The target is a bacterial DUF5659 domain-containing protein.

Target sequence: MIWKKSDIKYARKINLVIILKKLGYSLRKLDNDNYLVDKFASVIVKENYWFCKTTKKAGNAIDFFVKFERKTFMEAMDILLK

Starting antibody Fv, with VH and VL each numbered sequentially: VH: QVQLKQSGPGLVAPSQSLSITCTVSGFSGTSFGLSWVRQPPGKGLEWLGVILYYGTKGYNSALKSRLTISKDNSKSQVFLKMNSLQSEDTARYYCASGFRRSPDKDYWGQGTSVTVSA VL: DVLMTQSPLSLPVSLGDQASISCRSSQSLVDYLGYQYLEWYLQKPGQSPKLLIYKVSNRFSGVPNRFSGSGSGTDFTLKISRVEAEDLGVYYCFQSSYSPFTFGGGTKLEIK

Co-folded model of the target and the binder:
Amino acid sequence: MIWKKSDIKYARKINLVIILKKLGYSLRKLDNDNYLVDKFASVIVKENYWFCKTTKKAGNAIDFFVKFERKTFMEAMDILLK
Amino acid sequence: QVQLKQSGPGLVAPSQSLSITCTVSGFSGTSFGLSWVRQPPGKGLEWLGVILYYGTKGYNSALKSRLTISKDNSKSQVFLKMNSLQSEDTARYYCASGFRRSPDKDYWGQGTSVTVSA
Amino acid sequence: DVLMTQSPLSLPVSLGDQASISCRSSQSLVDYLGYQYLEWYLQKPGQSPKLLIYKVSNRFSGVPNRFSGSGSGTDFTLKISRVEAEDLGVYYCFQSSYSPFTFGGGTKLEIK
Repeated sequence: MIWKKSDIKYARKINLVIILKKLGYSLRKLDNDNYLVDKFASVIVKENYWFCKTTKKAGNAIDFFVKFERKTFMEAMDILLK
Repeated sequence: QVQLKQSGPGLVAPSQSLSITCTVSGFSGTSFGLSWVRQPPGKGLEWLGVILYYGTKGYNSALKSRLTISKDNSKSQVFLKMNSLQSEDTARYYCASGFRRSPDKDYWGQGTSVTVSA
Repeated sequence: DVLMTQSPLSLPVSLGDQASISCRSSQSLVDYLGYQYLEWYLQKPGQSPKLLIYKVSNRFSGVPNRFSGSGSGTDFTLKISRVEAEDLGVYYCFQSSYSPFTFGGGTKLEIK
């Protein structure tokens, strides 16, 4: 059950665009393979990374689920490593 | 409105298995985990385990050799199976969501009273 | 496993008193992201537990502001500023920072 350090490192690099598409999020393609996440009007994703235009904060795939979906660390890992 | 409804037997013979089903209703498309919790008569709460939406599981260390938690997301159901029941397993068994959740997600099943008798 | 120790086991009060309940963990509840998943529940006789406080200090929806949670690391406190009759019952702390998740032993809040 306890996640290894290598599992966490891997999860941070998971392609967030791919995972959000698989989870059924509505994404609008922008320039340079950026995508707007319709559910969160100020959030842009590219590869394993997101950026929030209103807060100017960014993060990886784990941080996305914790920050915007109010998931715990364990829940974010469940989503990402399924 | 969200409801967790439990089904399963109330009286179990020693050494038999317990099976309880928790059915989630009131919305669809939710991705949250469900825990099982029990409470022996007159005693405190004991966490049994959790299953997360995509199948990640955690179990109570003392009980894990006898516990299986599983789910069917298409039916919005989570299952508890416990083998080799003894008298100390007599308790009220709950399914629950909302652990570590946002303010709108503290849901408990009605509980299933399980008595293990000779 | 993380052991959760509550004190006192029984807390007799008069209505209107302030009440304070302690919960201590055998190890820090700070997780890899810096969050502490410590919750407080109230269970009244014949009822399922009800969430009062999540993530140490956040009141659950509908919980009166006379309830407050505080603490960090291994030491956590639930305070009730003025106890009302509806507050009587058994209080449990619960940690879900580290699997297996664990409840405290409970504190019964009762009338003197």

The structures and binding effects described here may be plausible, but all are computed rather than measured.

The first mutant combines VH Leu52 to Phe, VH Tyr54 to Gly and VL Phe101 to Tyr. Predicted binding is weaker than for the starting design, which remains the reference, the best design so far. The original Leu52 rests against target Met74, Glu75 and Asp78, Tyr54 against target Asp78, Ile79 and Lys82, and Phe101 against target Met74. The mutant cannot be placed reliably, and no single edit can be blamed.

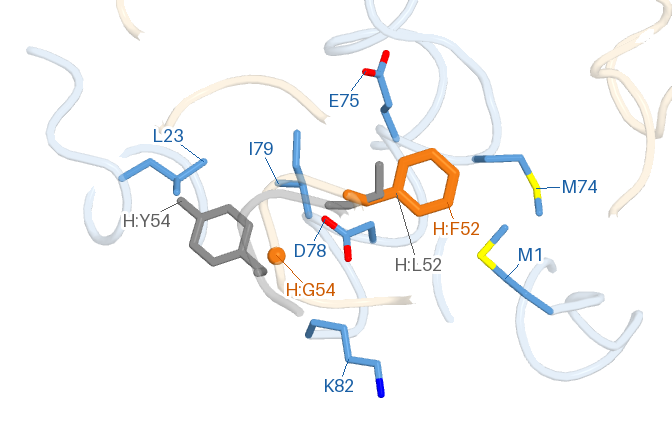
VH Leu52 to Phe and Tyr54 to Gly near target Met74, Asp78 and Ile79, with old side chains gray, new ones orange and target residues blue. Here and below, any dashes link polar atoms that lie close in one sampled model; the text counts only contacts that most of the models share.

VH Tyr53 to Gln ranks higher and becomes the reference. Both residues hydrogen-bond to target Asp78 through their backbone, so the benefit may be indirect: VH Arg101 gains a hydrogen bond to the target's Val66 backbone and contact with its Arg70 and Lys71.

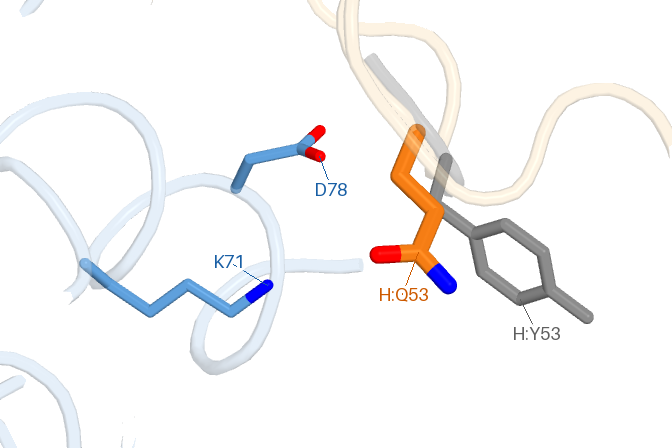
VH Tyr53 to Gln, with target Lys71 and Asp78.

VH Arg101 to Glu leaves predicted binding about the same and is not kept. Arginine hydrogen-bonds to the target backbone at Val66 and Lys71 and lies along Arg70 to Thr72, whereas glutamate makes no lasting contact. Those interactions apparently contribute little overall, which casts doubt on them as the source of the previous gain.

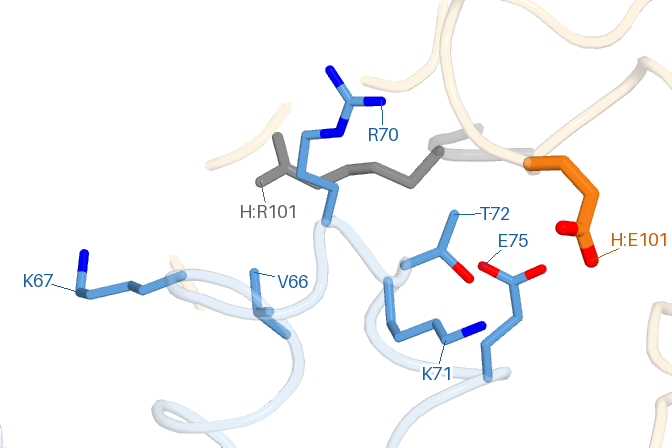
VH Arg101 to Glu, with target Val66, Arg70, Lys71 and Thr72.

Together, VH Gly55 to Tyr, VL Tyr37 to Ile and VL Ser97 to Thr are expected to enhance affinity, and all are carried forward. Tyr55 only grazes target Asp78, where glycine made a backbone hydrogen bond. Ile37 keeps the contact with target Thr72, and VL position 97 has no steady partner either way. VL Tyr32 and Leu33 lose contact with target Ile8 and Phe73, respectively. These changes do not explain the improvement.

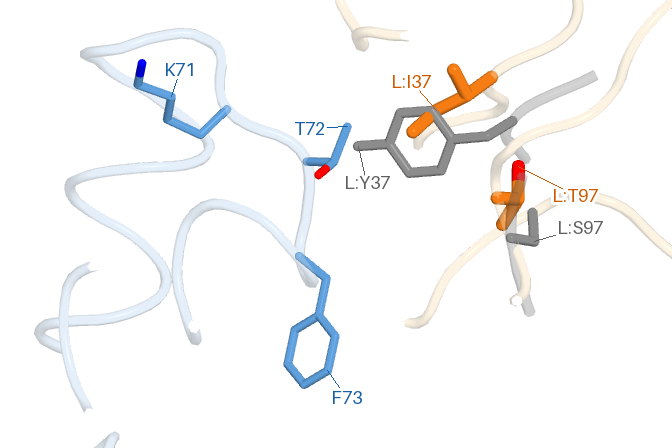
VL Tyr37 to Ile and Ser97 to Thr, with target Lys71, Thr72 and Phe73.

A mutant carrying VH Tyr54 to Leu, Tyr55 to Ile and Arg100 to Tyr is predicted to bind far more weakly. It removes the ring beside target Ile79 and the charge that pairs with target Glu75, although that arginine also sits near the positive target Lys71. Either loss could matter, but no dependable model of the complex emerges.

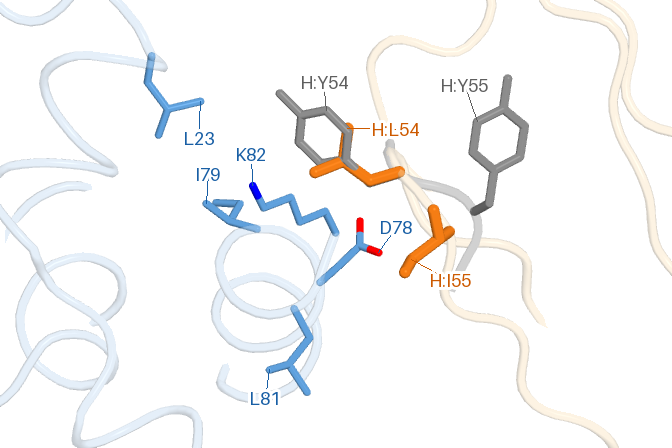
VH Tyr54 to Leu and Tyr55 to Ile, with target Asp78, Ile79 and Lys82.

Reverting VL Ile37 to Tyr underperforms in silico, so isoleucine stays. Both touch target Thr72, but with tyrosine, VH Leu52 loses contact with target Glu75, and VH Arg100 no longer lies near target Lys71. In this background, the smaller side chain may help neighbouring loops settle against the target.

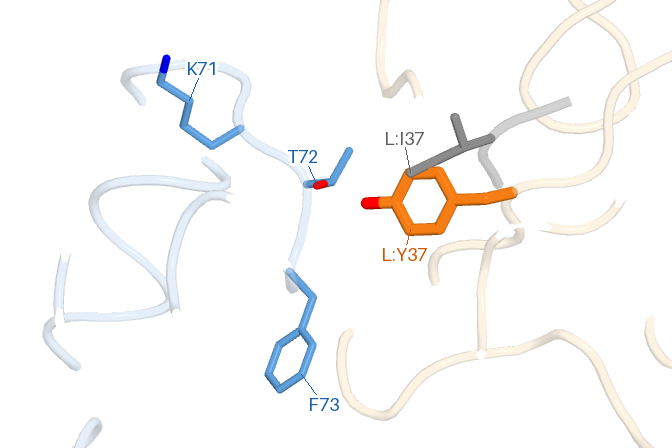
VL Ile37 to Tyr beside target Lys71, Thr72 and Phe73.

With VH Tyr54 to Val, VH Ser102 to Tyr and VL Tyr32 to Val, predicted binding is much weaker. In the reference, these positions meet target Ile79, Arg70 and Phe73, respectively. Valine may be too short to replace either ring, but the mutant's placement is uncertain and the effects cannot be separated.

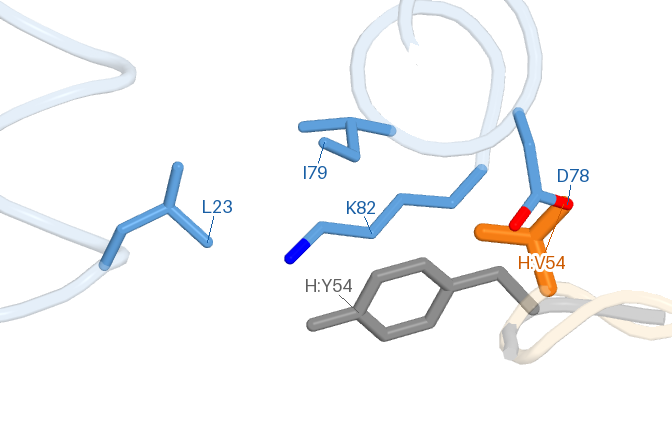
VH Tyr54 to Val, overlaid on the reference pose near target Asp78, Ile79 and Lys82.

VL Phe101 to Trp ranks lower. Either ring contacts target Met74, whose flexible, sulfur-containing side chain generally pairs well with aromatics. The bulkier indole may fit less comfortably, although the contacts show no clear cause.

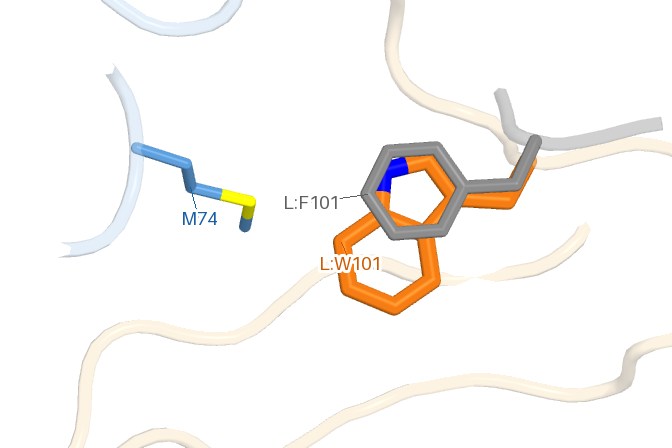
VL Phe101 to Trp beside target Met74.

VH Tyr54 to Arg is expected to reduce affinity sharply. Arginine keeps the backbone hydrogen bond to target Asp78, still touches that residue and target Lys82, and adds a hydrogen bond to the latter's backbone. VL Tyr32 also regains target Ile8. However, contact with target Ile79 disappears, suggesting that the additions cannot replace a broad ring against this hydrophobic residue.

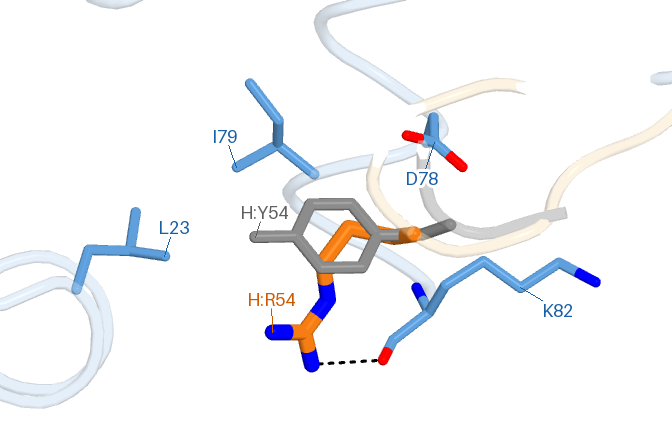
VH Tyr54 to Arg, with target Leu23, Asp78, Ile79 and Lys82.

VH Tyr54 to His ranks far below the reference. Tyrosine's fit against target Asp78, Ile79 and Lys82 gives way to a complex that cannot be modelled with confidence. Histidine is smaller and more polar, so an aromatic ring alone seems insufficient.

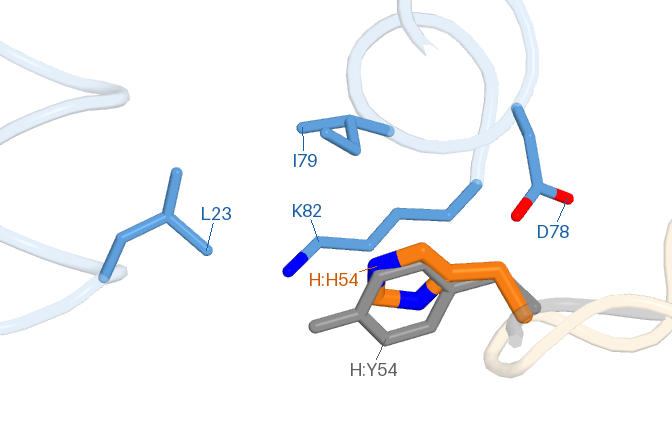
VH Tyr54 to His, superimposed on the reference pose near target Asp78, Ile79 and Lys82.

Combining VH Ser31 to Pro, VH Arg101 to Gly and VL Tyr54 to Trp makes little difference to predicted binding, and the reference stands. VH position 31 has no stable contact before or after, while the new framework tryptophan just brushes target Arg70. Glycine gives up arginine's hold on target Val66 and Arg70 and only skims target Thr72, again suggesting that VH Arg101 is dispensable.

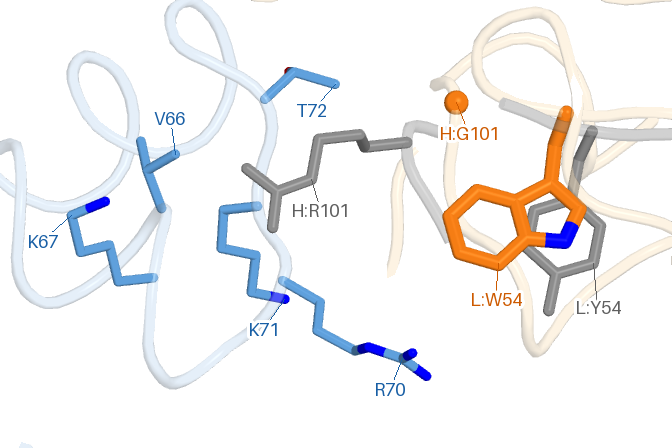
VH Arg101 to Gly and VL Tyr54 to Trp, with target Val66, Arg70 and Thr72.

The mutant with VH Arg101 to Met, VL Tyr35 to Phe and VL Phe101 to His underperforms badly in silico. The new methionine and phenylalanine both still touch target Val66, though arginine's hydrogen bond is gone. Histidine scarcely reaches target Met74. Since VH position 101 tolerates other edits, lost packing on that target methionine is a reasonable suspect, but it is not isolated here.

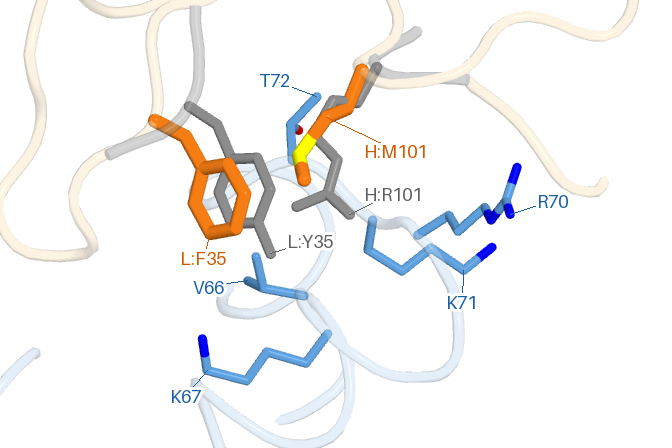
VH Arg101 to Met and VL Tyr35 to Phe, with target Val66, Arg70 and Thr72.

The VL Lys55 to Asp mutant is predicted to bind more tightly and becomes the reference. Lysine puts a positive charge near target Arg70, whereas aspartate forms a salt bridge with it. Turning repulsion into attraction probably explains the gain, even though VH Arg101 loses its packing against target Val66.

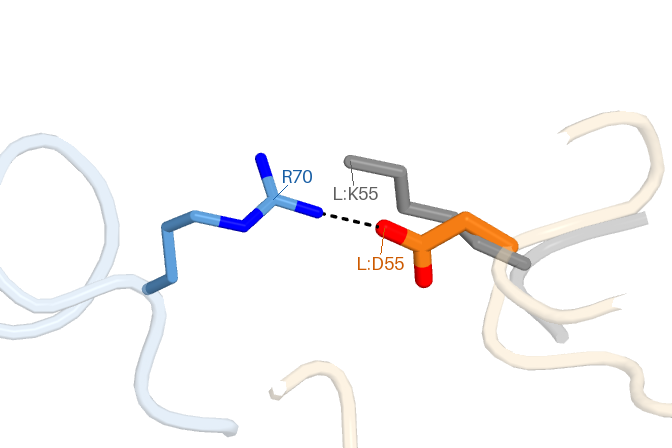
VL Lys55 to Asp beside target Arg70.

VH Ser31 to Arg, VH Tyr54 to Ile and VL Tyr35 to Ser together make predicted binding far weaker. The original serine has no steady partner, but the tyrosines cover target Ile79 and Val66, respectively. The new contacts cannot be established, though the result matches every other replacement of VH Tyr54.

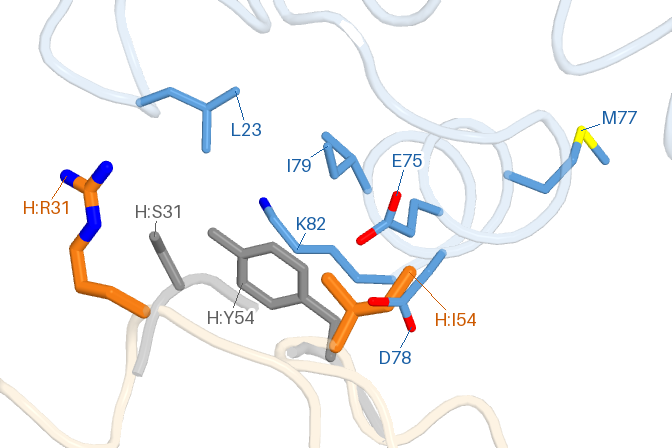
VH Tyr54 to Ile and Ser31 to Arg, laid onto the reference pose with target Glu75, Asp78 and Ile79.

A mutant with VH Tyr55 to Gly, VH Asp104 to Asn and VL Ile37 to Tyr ranks about level with the reference and is not adopted. Glycine restores its backbone hydrogen bond to target Asp78, and VH position 104 still lacks a stable contact. VL Tyr37 keeps target Thr72 and hydrogen-bonds to the backbone of target Phe73, while VH Arg100 also reaches Thr72. The earlier preference for VL Ile37 therefore seems to depend on context.

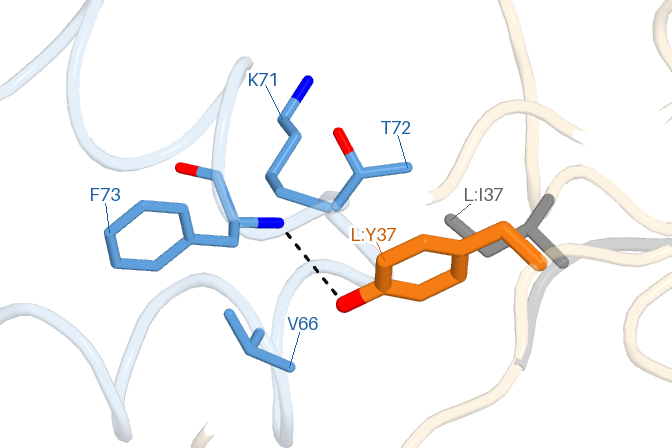
VL Ile37 to Tyr, with target Val66, Thr72 and Phe73.

The best design carries VH Tyr53 to Gln and Gly55 to Tyr, plus VL Tyr37 to Ile, Lys55 to Asp and Ser97 to Thr. It ranks far above the start, with a moderately confident predicted interface.

Final sequences: VH: QVQLKQSGPGLVAPSQSLSITCTVSGFSGTSFGLSWVRQPPGKGLEWLGVILQYYTKGYNSALKSRLTISKDNSKSQVFLKMNSLQSEDTARYYCASGFRRSPDKDYWGQGTSVTVSA VL: DVLMTQSPLSLPVSLGDQASISCRSSQSLVDYLGYQILEWYLQKPGQSPKLLIYDVSNRFSGVPNRFSGSGSGTDFTLKISRVEAEDLGVYYCFQSTYSPFTFGGGTKLEIK

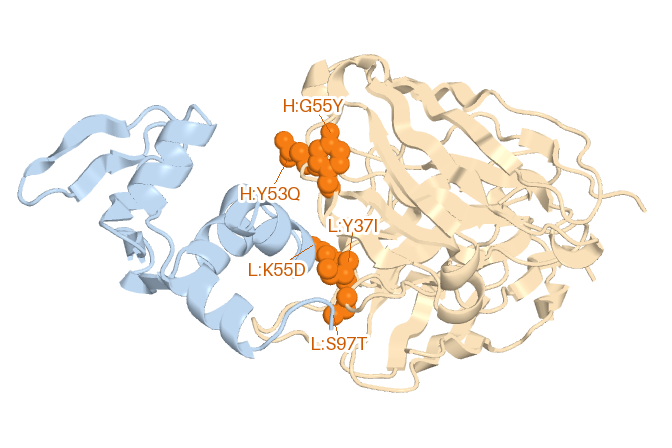
The final complex, with the target pale blue, the binder pale orange and side chains that differ from the start as orange spheres.

The predictions favor a binder that covers the target helix running from Phe73 to Ile79. Above all, they favor tyrosine at VH 54, against target Asp78, Ile79 and Lys82, along with phenylalanine at VL 101 against target Met74. VH Leu52 and Thr56 add packing around target Met74 and Asp78, while VL Tyr32, Leu33 and Tyr35 cover target Phe73 and Val66, though none of these is tested alone. Glutamine is preferred to tyrosine at VH 53, as is isoleucine, depending on context, at VL 37. Charges pair in the model, VL Asp55 with target Arg70 and VH Arg100 with target Glu75, but only the first has an isolated benefit.

The predictions argue against lysine at VL 55, tryptophan and possibly histidine at VL 101, and small, aliphatic or basic replacements for VH Tyr54, even one that adds a hydrogen bond.